Recognizing a patch of mixed polarity requires a binder to bury nonpolar side chains without stranding nearby charges away from water. The site considered here, on a nucleotide-binding universal stress protein (UspA family) from Alphaproteobacteria, posed this problem: its helices and loops presented aromatic rings, prolines and aliphatic groups alongside acidic residues and a lysine. The binder was a nanobody, and each variant was built on the best design so far, called the parent. All structures and binding effects described here were predicted by a model, and none is an experimental observation.

Target sequence: MYHDILVALDLEDPSDVSHTLPAAIHQTQASGARLHAMTVLPSFGMSIVGQYFPPGYEKDLADKVMRQLKDSVRPHLPEGLDVHFAVGEGNVYEAVLTVARRTNADLIVIGAHRPELKDYLLGPNAARVVRHADTSVLVVRPDE

Starting nanobody: EVQLVESGGGLVQAGGSLRLSCVASGIGANIKHMAWYRQPPGNERDWVATIIARATDYADSVKGRFTVSRDNAKNTLYLQMNSLEPEDTATYYCWDVRRQIWGQGTLVTVSS

Co-folded model of the target and the binder:
Amino acid sequence: MYHDILVALDLEDPSDVSHTLPAAIHQTQASGARLHAMTVLPSFGMSIVGQYFPPGYEKDLADKVMRQLKDSVRPHLPEGLDVHFAVGEGNVYEAVLTVARRTNADLIVIGAHRPELKDYLLGPNAARVVRHADTSVLVVRPDE
Amino acid sequence: EVQLVESGGGLVQAGGSLRLSCVASGIGANIKHMAWYRQPPGNERDWVATIIARATDYADSVKGRFTVSRDNAKNTLYLQMNSLEPEDTATYYCWDVRRQIWGQGTLVTVSS
């Protein structure tokens, strides 16, 4: 039985909406848990090229991505299930672990995101989450 | 290492259209969080458009005329430019936000 379930979604990967998210919702309903949904933005850091963005761009982008996360998730939610939404920043696996600690998640749900390079079972971010997480991790594979 | 190569630039009459491409190649190449910039002759690079996650954003000067998109299967970023004006004349660059690398640029010239 889980209490707080975190699902991490790559909004550009259709399998996360079609497979990863439903799996997290199913686990949430089965446990009577709270659901947290997140995605990750790149860091705009202190690099010299970061100065090429307009002032305030990072906040404007974060607001738009939060809206897209909500729009991607809400149509799939069963009636009455509230979801907490988060947008992490920077390295994907580190952002996932940071949000998991902040939300006290006891299950992390992620897509496998296998690279096109042959015979890897997990993409690099999923593998690192599994290796470094303090909690259970459910890795979701899309249908072939 | 990943390299970005732009193409599709050229000479076009005012009111015309062009479609620019930016292809990512190399080990681990992908098109995810990307931007278009342009450098008018004798000026600094100006932000044109971004596509990050599924959010697109545009500079006010191109909004409604330019559309950024991508084809992840081809590792290709696109910029569709419609209703071109002489002030759109510039070298156009794609930029990978996470890798912080630039393409070589493709020149667009819009004649009166």

Residues are numbered sequentially along each chain, rather than by an antibody scheme.

## I52K

The CDR2 change I52K was predicted to weaken binding. In the parent, I52 rested against target P42, F44 and L61, whereas the lysine variant could not be placed reliably. Bringing a charge into this nonpolar cluster was probably costly.

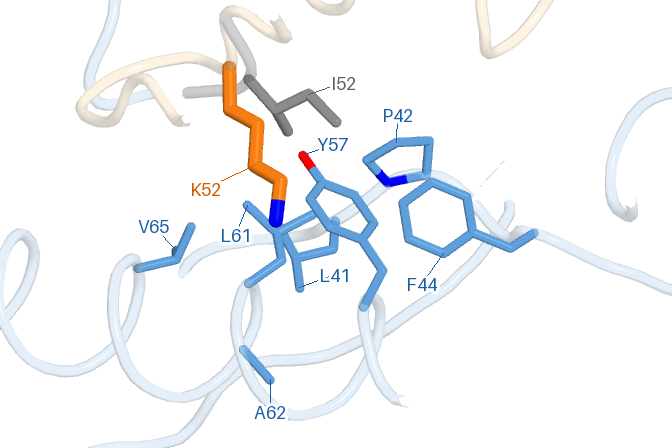
I52K overlaid on the parent's pose, with the old side chain in gray, the new one in orange and target residues, including P42, F44 and L61, in blue. The close-ups each come from a single predicted structure, whose polar contacts are dashed; some don't hold up in repeat predictions, and the text doesn't count them.

## I52T

With I52T, the nanobody was also predicted to bind more weakly. No dependable pose emerged, but the smaller, more polar threonine plausibly covered target P42, F44 and L61 less well than isoleucine.

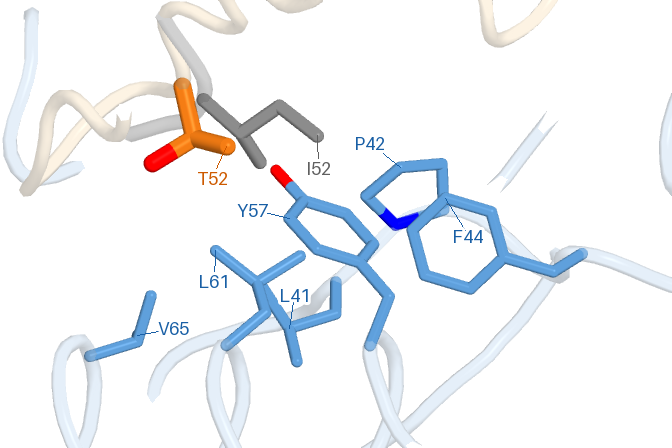
I52T overlaid on the parent's pose near target P42, F44 and L61.

## K32R

K32R, in CDR1, left predicted affinity about the same and was not kept. Arginine preserved the lysine's salt bridge to target D10 and added packing against target E12, while binder R54 lost its backbone hydrogen bond to E12. The gain and loss may have offset each other.

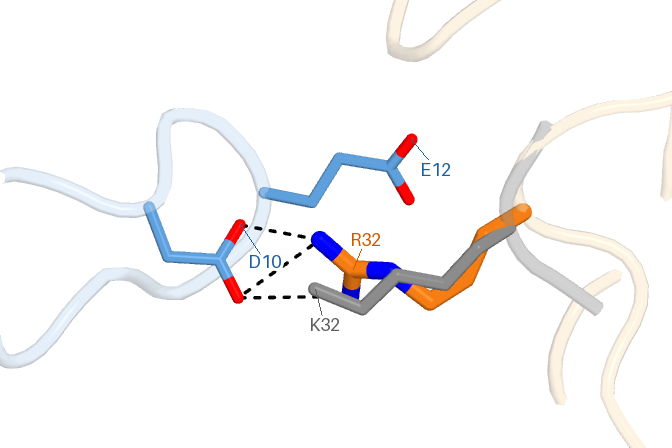
K32R beside target D10 and E12.

## I52M

I52M was expected to reduce affinity. The model gave no trustworthy arrangement for the methionine variant. Since methionine is also nonpolar, the result suggested that isoleucine's branched shape mattered for packing against target P42, F44 and L61.

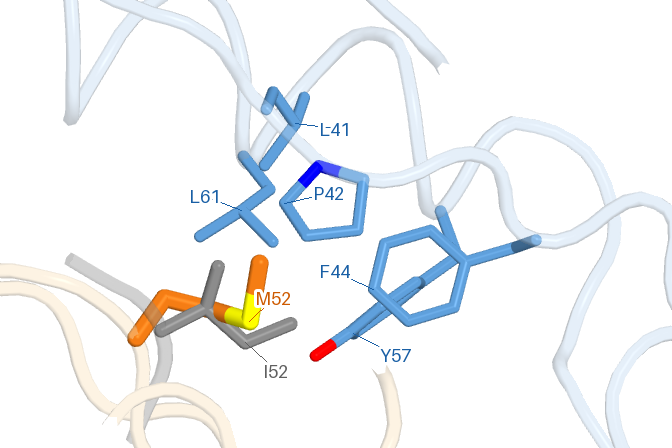
I52M among target L41, P42, F44, Y57 and L61.

## A55Y

The CDR2 variant A55Y was predicted to bind worse. Alanine had only grazed target L61, K64 and Q68, and the tyrosine's position was uncertain. An aromatic ring may have been too large for the space beside this helix.

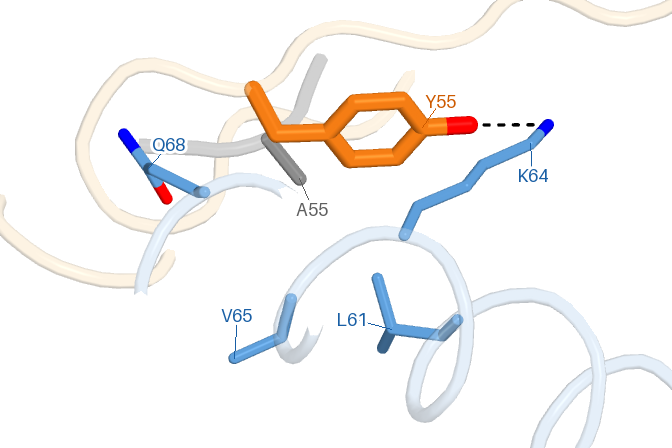
A55Y with target L61, K64, V65 and Q68.

## R54Y+R98P

Combining R54Y+R98P made no clear difference to predicted binding, and the parent was retained. Binder R54 had made backbone hydrogen bonds to target E12 and Q68, while R98 in CDR3 lay against target P42. The variant lacked a reliable pose, so contacts could not explain why removing both arginines was tolerated.

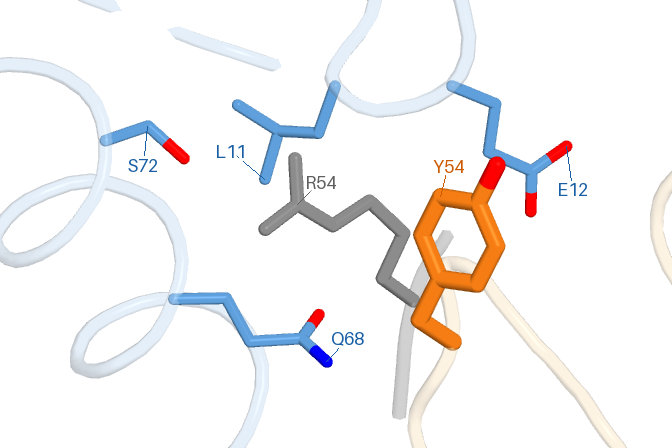
R54Y near target L11, E12, Q68 and S72.

## R54K+Q100S

The R54K+Q100S variant was less likely to bind, by the model. Both original residues had formed hydrogen bonds, R54 with target E12 and Q68, and Q100 with target S47. Their replacements could not be located with confidence, and neither change could be blamed alone.

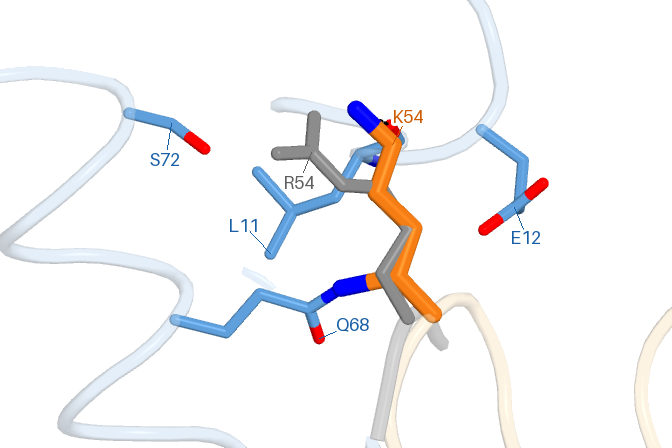
R54K near target L11, E12, Q68 and S72.

## A55S+Q100R

A55S+Q100R was expected to leave affinity roughly unchanged and was not carried forward. It added a hydroxyl where alanine had skimmed target L61, K64 and Q68, and a positive charge where glutamine had bonded to target S47. The new contacts were unresolved, leaving open whether both changes were neutral or their effects cancelled.

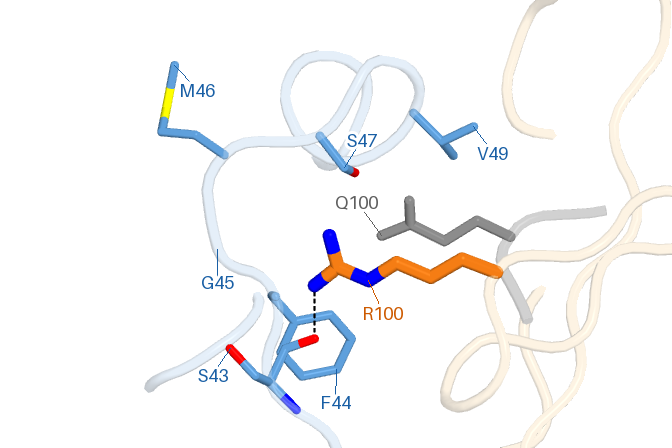
Q100R with target residues including F44, M46, S47 and V49.

## K32Q+Q100D

Together, K32Q+Q100D were predicted to weaken binding. Neutral glutamine could not reproduce the salt bridge from K32 to target D10, and aspartate replaced the hydrogen-bond partner of target S47. A more negative binder may have suited this partly acidic site poorly, although no secure pose was available to support that reading.

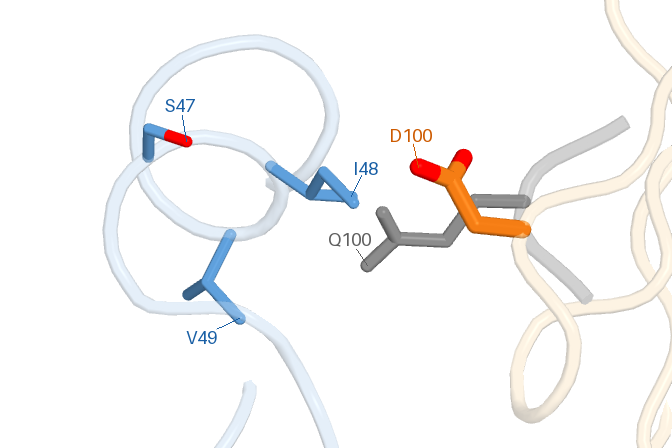
Q100D beside target S47, I48 and V49.

## I52L+T56N

The nanobody carrying I52L+T56N was predicted to bind more weakly. Its placement was uncertain, but in the parent T56 had only brushed target K64, whereas I52 engaged target P42, F44 and L61. Altered branching at position 52 was therefore a plausible cause, though the pair did not isolate it.

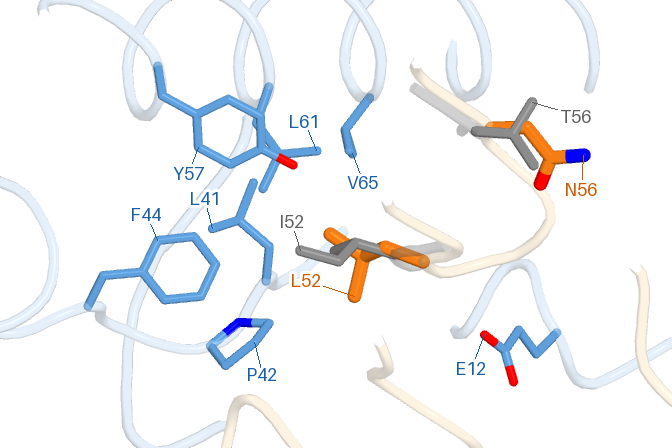
I52L+T56N with target residues including P42, F44, Y57 and L61.

## T50S+R98I

T50S+R98I was predicted to strengthen binding, and this variant became the parent. Where T50 had packed against target Y57, S50 formed a hydrogen bond to it, and I98 kept the contact with target P42 using a wholly nonpolar side chain. Binder W47 also gained packing against target Y57, and binder I52 against target F53 and Y57, although R54 lost its backbone hydrogen bond to target E12. The pair seemed to let the target's aromatic rings settle closer, but the credit could not be divided.

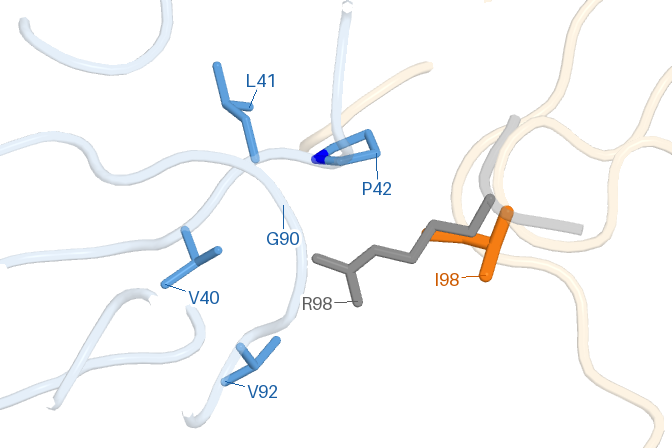
R98I with target V40, L41, P42, G90 and V92.

## S50K

In the new parent, S50K was expected to reduce affinity sharply. It removed the hydroxyl that had bonded to target Y57, and no convincing pose remained. A long, charged side chain probably fitted badly where the compact serine and threonine had met the ring.

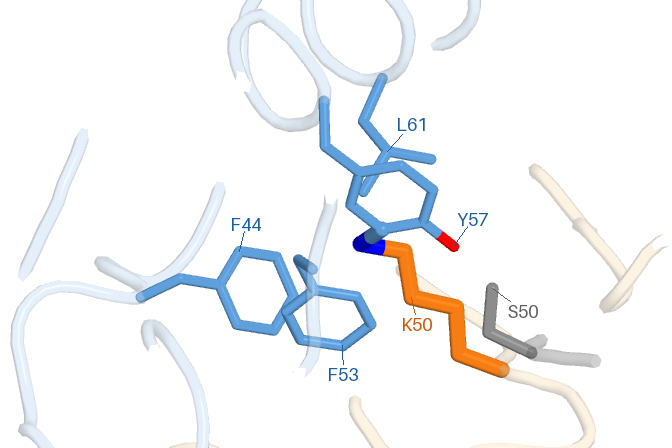
S50K among target F44, F53, Y57 and L61.

## Q100P

The Q100P variant was predicted to bind about as well as the parent and was not adopted. By this stage Q100 only grazed target I48, and proline made no persistent contact, so there was apparently little to lose.

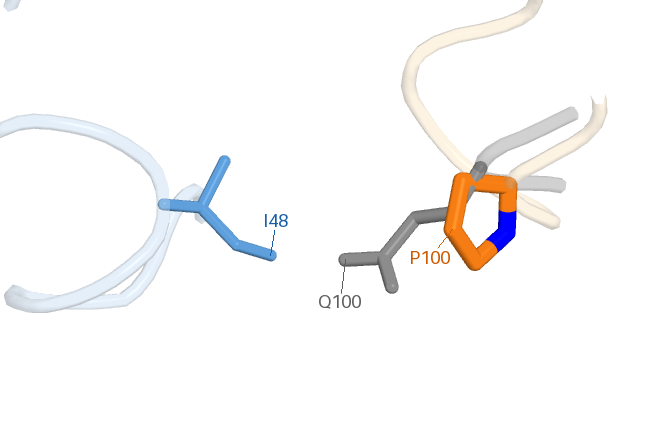
Q100P beside target I48.

## A55V

With A55V, the nanobody was predicted to bind more tightly, and the change was kept. Alanine in this parent lay against target K64, and valine reached target L61 as well, although binder A53 lost a backbone hydrogen bond to target Q68. A modest increase in nonpolar bulk appeared to fill space along the helix that could not accommodate tyrosine.

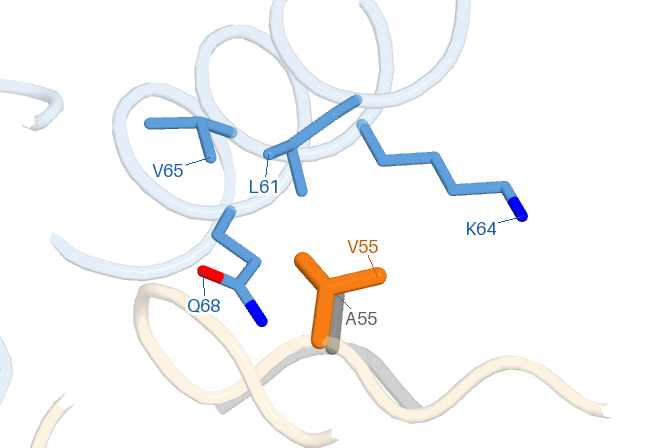
A55V with target L61, K64, V65 and Q68.

## K32R+A53R

K32R+A53R made binding less likely, by the model. R32 formed salt bridges to target D10 and E12, where lysine had reached only D10. Binder A53 had lightly touched target L41, V65 and Q68, whereas R53 paired with target D10 and hydrogen-bonded to the backbone of target V40. Meanwhile, binder I52 lost contact with target F53. The added polar contacts did not explain the decline, though crowding two arginines around one carboxylate may have been costly. The earlier neutrality of K32R, in a different parent, pointed tentatively to A53R or the combination.

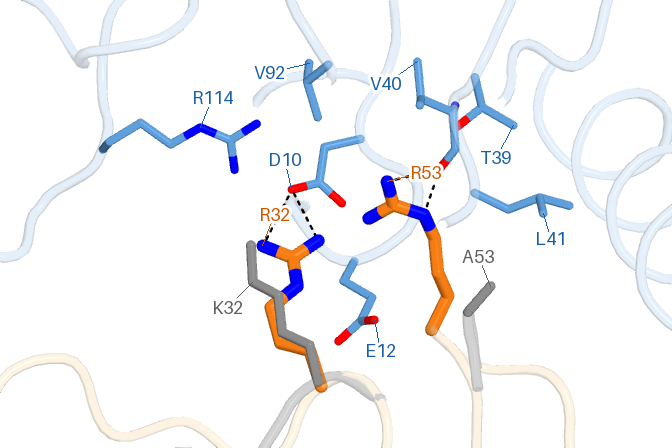
K32R+A53R with target residues including D10, E12, V40 and L41.

## R54G+D57I

R54G+D57I was expected to enhance affinity and supplied the next parent. Binder R54 had packed against target L11 and E12 and made hydrogen bonds with L11 and Q68, whereas glycine only skimmed E12 and Q68. Binder D57 had rested on target Y57 and formed a salt bridge with target K64, while isoleucine packed against both and against target L61. Binder V55 gained contact with target V65, and I52 lost contact with target F53. Broader nonpolar coverage of the helix plausibly outweighed the lost polar interactions, although neither change was tested alone.

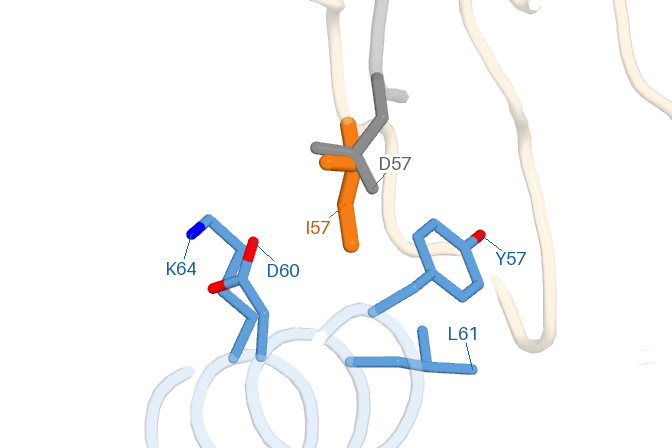
D57I with target Y57, D60, L61 and K64.

## G54D+V55A

The G54D+V55A variant was predicted to bind far worse. Valine had packed against target L61, K64, V65 and Q68, while glycine had sat near target E12 and Q68. No reliable pose was obtained, but alanine probably surrendered helix packing, and aspartate may have been repelled by E12 or restricted the loop.

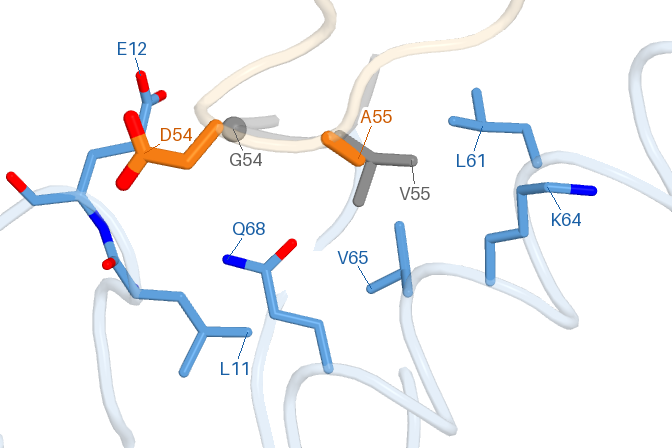
G54D+V55A overlaid on the parent's pose near target E12, L61, K64, V65 and Q68.

## The resulting design

The best design carried T50S+R54G+A55V+D57I+R98I and was predicted to bind far better than the starting nanobody. Its interface was modelled with moderate confidence.

Final sequence: EVQLVESGGGLVQAGGSLRLSCVASGIGANIKHMAWYRQPPGNERDWVASIIAGVTIYADSVKGRFTVSRDNAKNTLYLQMNSLEPEDTATYYCWDVIRQIWGQGTLVTVSS

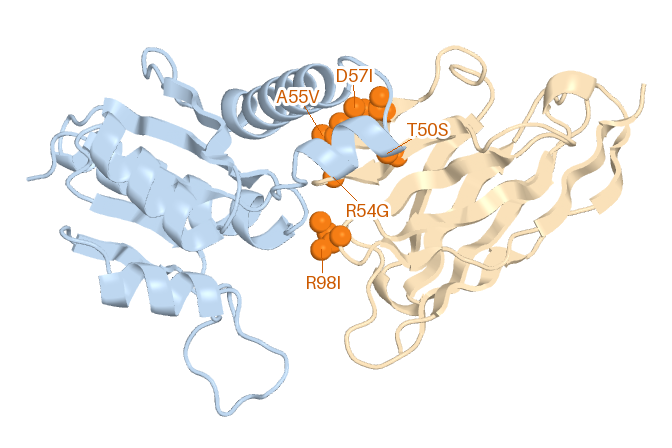
The final complex, with the target in pale blue, the binder in pale orange and side chains that differ from the start as orange spheres.

The predictions favored a closely fitted, largely nonpolar CDR2. Binder I52 covered target P42, F44, Y57 and L61, while the branched V55 and I57 lay along the helix around target L61 and K64. A small hydroxyl-bearing residue at position 50 suited target Y57, and glycine was accommodated at 54. Of the retained changes, only A55V was assessed alone.

Around this core, binder H33, V97 and I98 together covered target P42, F44 and F53, and the aromatic binder residues Y37, W47, W95 and W102 met the target stretch from Y52 to Y57. The positive charges of binder K32 and R70 complemented the acidic pair of target D10 and E12, while binder position 100 appeared comparatively permissive.

The predictions disfavored replacing I52, even with another nonpolar residue, and placing lysine at 50 or tyrosine at 55. Paired changes also argued, less directly, against removing the charge at 32 or introducing arginine at 53 or aspartate at 54. Overall, the model favored well-sized nonpolar side chains over additional salt bridges.